Client: My target is a bacterial hemerythrin-like domain-containing protein, with this sequence: MYKDEITNNINKNLTEKKVKEFVVENFKTAKLFEKYGIDYCCNGNRPLKDSLSEKNIEVDTFMPELEKILVGNNNEDQIFSSMDLVTLSQYIVNTHHKYVKEAIPVIGAHLDKVVNAHSKNHPELNNIKHEFSVLSADMLAHMDKEEKILFPLIKYLVESKKYGETPKSSGYGTVKNPIKKMEQEHQSAGSELEIIRNLSNGFKLPDDACTTYTVTYKELEEFEKDLFKHIHLENNILFPKAIELENELTNLK

The starting design is an 89-residue minibinder: SELEKLAELLEAIKNAEENTENDFEELKRAIKNLVEEIVGSSDDREIFRLLAYLVQQISEFGESADDPEKRAEALEKMEEALEKIRELL

Where do they meet?

Consultant: The binder's second and third helices cover a mostly helical site. The target offers hydrophobic Ile79, Phe80, Met83 and Tyr91, alongside polar Asn75, Gln90 and Asn94 and charged Lys98 and Glu102. All structures and outcomes here are a model's predictions, plausible but untested by experiment.

Client: What does the first step do, with tyrosine in place of the binder's Phe48 and isoleucine in place of Val55?

Consultant: The pair is favored by the calculation and becomes the running best. Tyr48 keeps the ring's packing against the target's Tyr91, Asn94 and Thr95, adding a hydrogen bond to Asn94. Ile55 retains the target's Phe80 and trades Glu76 for Ile79 and Tyr91, which suit a branched hydrocarbon. Either mutation could be responsible.

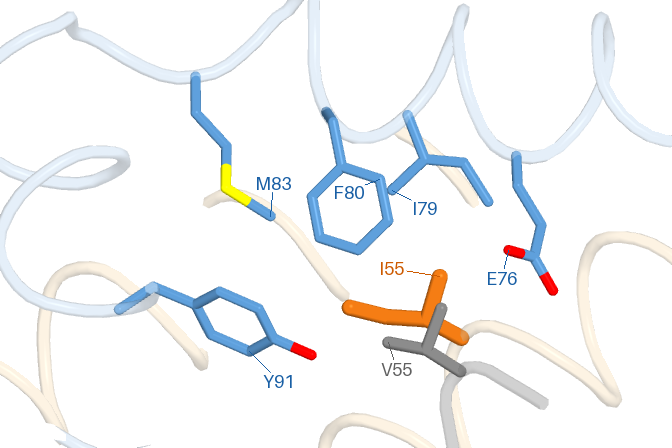
Isoleucine in place of Val55 near the target's Ile79, Phe80 and Tyr91, with the old side chain gray, the new orange and target residues blue. Dashes in these pictures mark polar contacts in a single prediction; the description keeps to bonds found in a majority of the models.

Client: From there, what about glutamine in place of Val39 and valine in place of Ile55?

Consultant: That is strongly disfavored. Gln39 hydrogen-bonds to the target's backbone at Thr87 and Tyr91, where valine packed against Thr87 and Gln90. However, Val55 no longer reaches the target's Tyr91, and the binder's Tyr48 loses both Tyr91 and Thr95. The new bonds apparently cannot repay the lost packing.

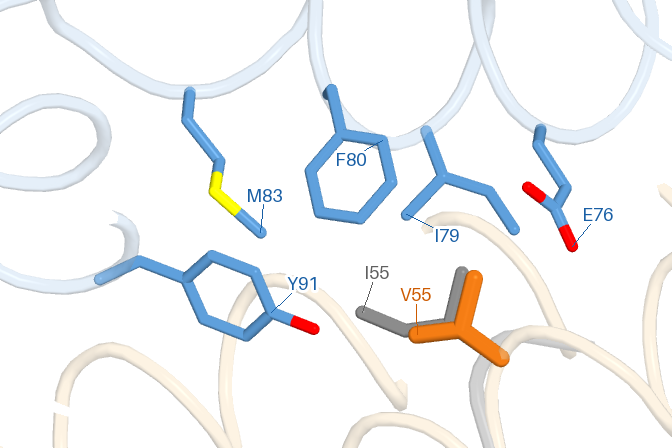
Valine in place of Ile55, with the target's Glu76, Ile79, Phe80 and Tyr91.

Client: And isoleucine in place of Phe24, with leucine in place of Ala52?

Consultant: The calculation disfavors them. Leu52 reaches the target's Thr95, whereas alanine only grazed Tyr91. But Ile24 gives up most of the ring's contact with the target's Asn75, as does the binder's Ser59. Those losses may outweigh the gain.

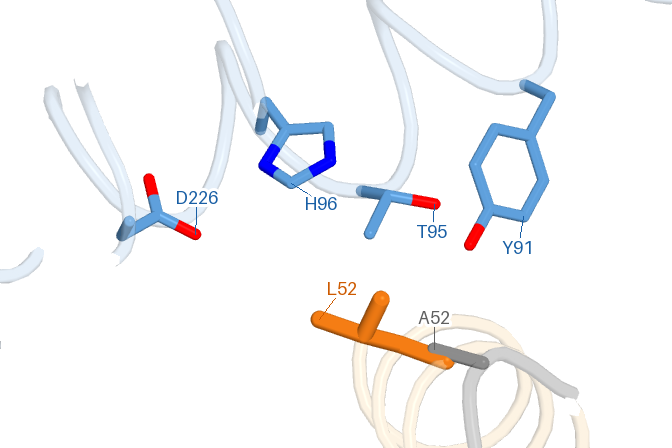
Leucine in place of Ala52, with the target's Tyr91, Thr95 and His96.

Client: Suppose we put tryptophan in place of Arg45, serine in place of Tyr48 and phenylalanine in place of Ala52.

Consultant: This step is heavily disfavored, and the model cannot place the binder reliably. It removes Arg45's salt bridge to the target's Glu102 and Tyr48's packing and hydrogen bond, while adding bulk on either side. Any of these might contribute.

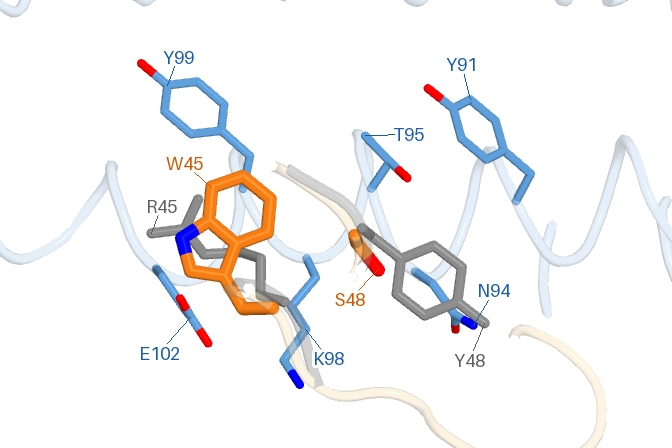
Tryptophan in place of Arg45 and serine in place of Tyr48, with the target's Tyr91, Asn94 and Glu102.

Client: How about glutamate in place of Asp43, leucine in place of Tyr48 and aspartate in place of Glu63?

Consultant: They are disfavored by a wide margin. Glu43 keeps the backbone hydrogen bond to the target's Lys98. Asp63 leaves the target's Gly72 for a salt bridge with its Lys28 and a hydrogen bond to Asn75. Leu48, though, loses the target's Tyr91 and Thr95 and the hydrogen bond to Asn94, making the missing phenol ring my main suspect.

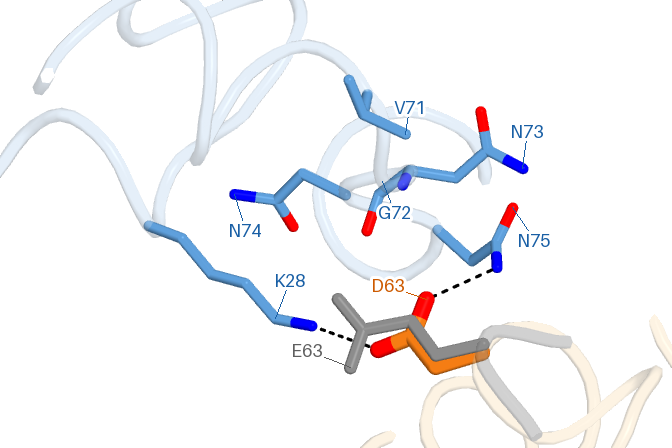
Aspartate in place of Glu63, with the target's Lys28, Gly72 and Asn75.

Client: What happens with valine in place of Lys32 and tyrosine in place of Glu36?

Consultant: The result is disfavored. Val32 keeps lysine's contacts with the target's Ser82 and Met83 and adds Ile79, while Tyr36 rests on the target's Thr87 as glutamate did. These contacts do not explain the decline.

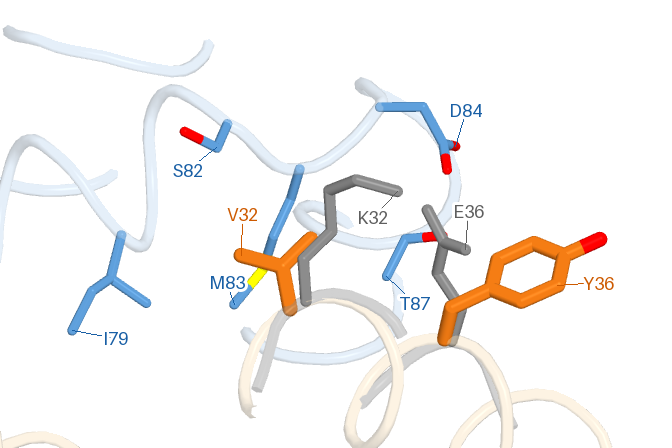
Valine in place of Lys32 and tyrosine in place of Glu36, with the target's Ile79, Met83 and Thr87.

Client: And serine in place of Arg45, with glycine in place of Ser59?

Consultant: The calculation is indifferent, so the running best stands. Ser45 hydrogen-bonds to the target's Glu102, replacing the salt bridge and the packing on Lys98. Gly59 sheds most contact with the target's Asn75 and Glu76. The salt bridge therefore seems dispensable.

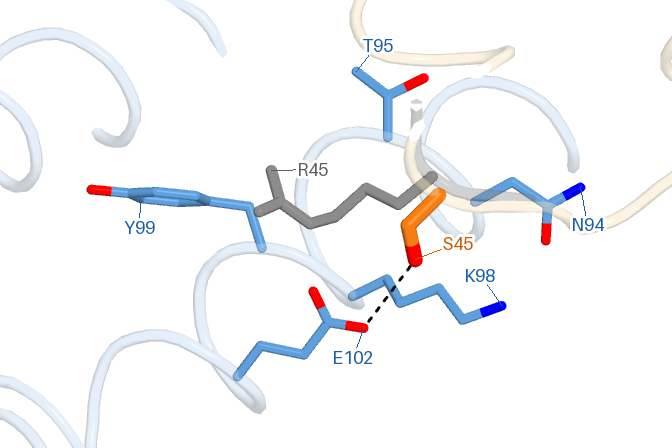
Serine in place of Arg45, with the target's Lys98 and Glu102.

Client: What of methionine in place of Phe24, glutamate in place of Gln56 and isoleucine in place of Glu63?

Consultant: They are neither favored nor disfavored. Met24 still lies against the target's Asn75, and Glu56 moves from brushing the target's Glu76 to touching its Lys28. Ile63 exchanges a hydrogen bond to the target's Gly72 backbone for packing on Lys68. The binder's Ile55 loses Ile79 on the target, so gains and losses may cancel.

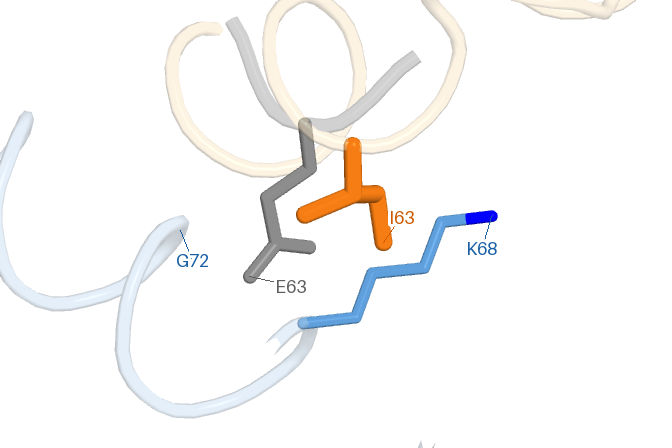
Isoleucine in place of Glu63, with the target's Lys68 and Gly72, and the old binder laid onto the new pose.

Client: Next, isoleucine in place of Val39 and arginine in place of Ile55?

Consultant: These are sharply disfavored, leaving no trustworthy binding geometry. Ile55 sat among the target's Ile79, Phe80 and Tyr91, probably a poor home for a long, charged side chain. Ile39 might also crowd the target's Thr87 and Gln90.

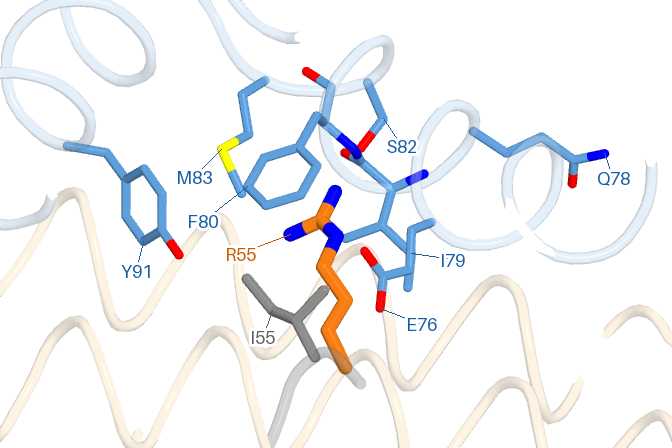
Arginine in place of Ile55, laid onto the earlier design's pose, with the target's Ile79, Phe80 and Tyr91.

Client: Take glutamate in place of Asp43, lysine in place of Arg45 and asparagine in place of Glu63.

Consultant: The calculation shows no real preference. Glu43 preserves the backbone bond to the target's Lys98, and Lys45, still positive, pairs with its Glu102. Asn63 loses the hydrogen bond to the target's Gly72, which apparently matters little.

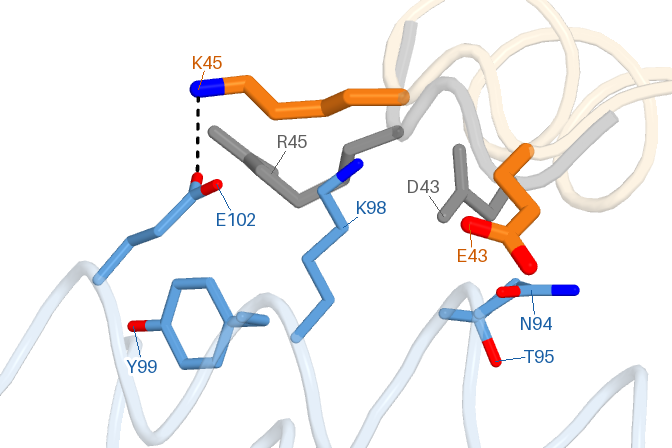
Lysine in place of Arg45 and glutamate in place of Asp43, with the target's Lys98 and Glu102.

Client: What about threonine in place of the binder's Lys28, threonine in place of Val39 and lysine in place of Gln56?

Consultant: The outcome is essentially unchanged. Thr28 stays on the target's Ile79 but drops the hydrogen bond to Gln78. Thr39, shaped like valine, gives up the target's Thr87 and hydrogen-bonds to Gln90, perhaps an even exchange. Lys56 only skims the target's Glu76, as glutamine did.

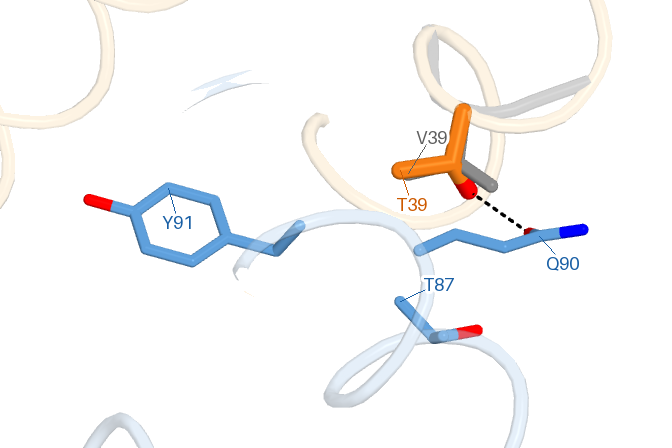
Threonine in place of Val39, with the target's Thr87, Gln90 and Tyr91.

Client: And serine in place of Glu63, with alanine in place of the binder's own Glu76?

Consultant: That comes out neutral. Ser63 abandons the target's Gly72 and merely brushes Asn75. Binder position 76, on the fourth helix, makes no lasting contact with either side chain.

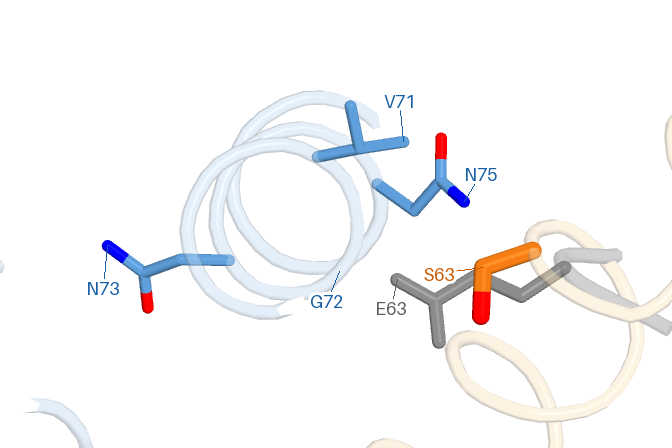
Serine in place of Glu63, with the target's Gly72 and Asn75.

Client: How do valine in place of Lys32, glutamate in place of Ala52 and alanine in place of Ser59 fare?

Consultant: Together they are favored by the calculation and carried forward as the running best. Glu52 forms a salt bridge to the target's Lys229, which alanine could not. Ala59 keeps serine's packing on the target's Asn75 and Glu76 and gains a backbone hydrogen bond to Asn75. Val32 holds the target's Ser82 and Met83, as lysine did. The new polar contacts plausibly help, though no mutation is isolated.

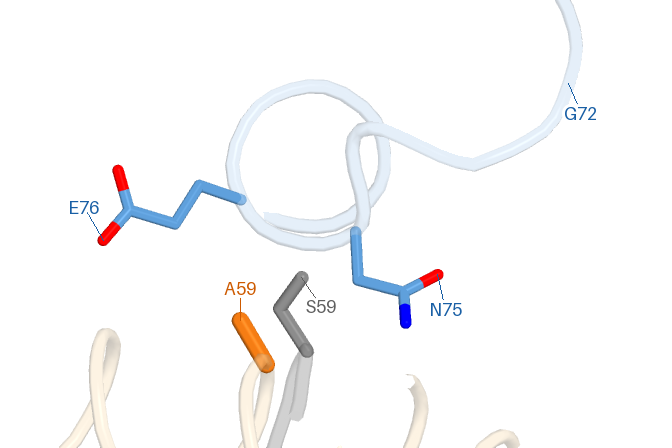
Alanine in place of Ser59, with the target's Asn75 and Glu76.

Client: On that design, what about arginine in place of the binder's Lys28 and lysine in place of Glu36?

Consultant: The calculation finds them about level, so neither is kept. Arg28 retains the target's Gln78 and Ile79 and adds a hydrogen bond to Ser82. Lys36 forms a salt bridge with the target's Asp84, where glutamate faced a like charge. Why this brings no gain is unclear from the contacts.

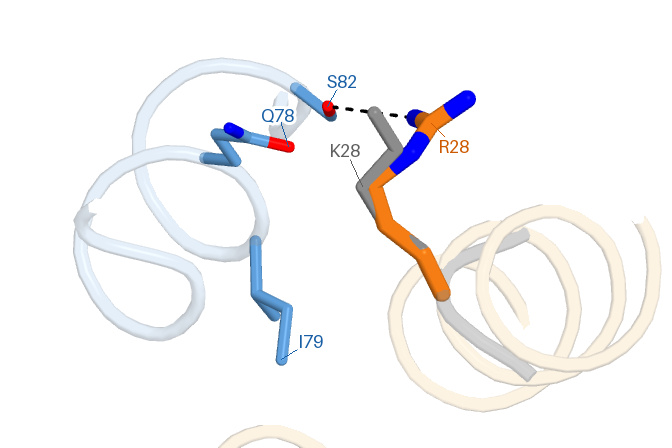
Arginine in place of the binder's Lys28, with the target's Gln78, Ile79 and Ser82.

Client: Which design is best overall?

Consultant: The one carrying Val32, Tyr48, Glu52, Ile55 and Ala59. It is strongly favored over the start, with a confidently predicted interface: SELEKLAELLEAIKNAEENTENDFEELKRAIVNLVEEIVGSSDDREIYRLLEYLIQQIAEFGESADDPEKRAEALEKMEEALEKIRELL

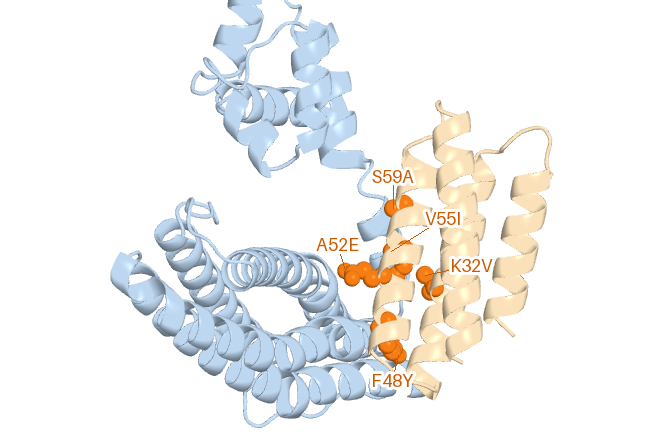
The final complex, with the target pale blue, the binder pale orange and side chains that differ from the start as orange spheres.

Client: So what does this target want from a binder?

Consultant: The predictions favor tyrosine at binder position 48, spanning the target's Tyr91, Asn94 and Thr95, and isoleucine at 55, against its Ile79, Phe80 and Tyr91. Valines at binder positions 32 and 35 cover the target's Met83, and compact valine or threonine suits 39. The favored design also has glutamate at 52, facing the target's Lys229, and alanine at 59 and phenylalanine at 24, beside its Asn75. Binder positions 28, 45, 56 and 63 look more tolerant.

The predictions argue against losing the ring at 48, shrinking or charging 55, enlarging 39, or putting large hydrophobic residues at 52, although each was tried only alongside other mutations. Extra hydrogen bonds and salt bridges seem to be no substitute for the packing around the target's Tyr91.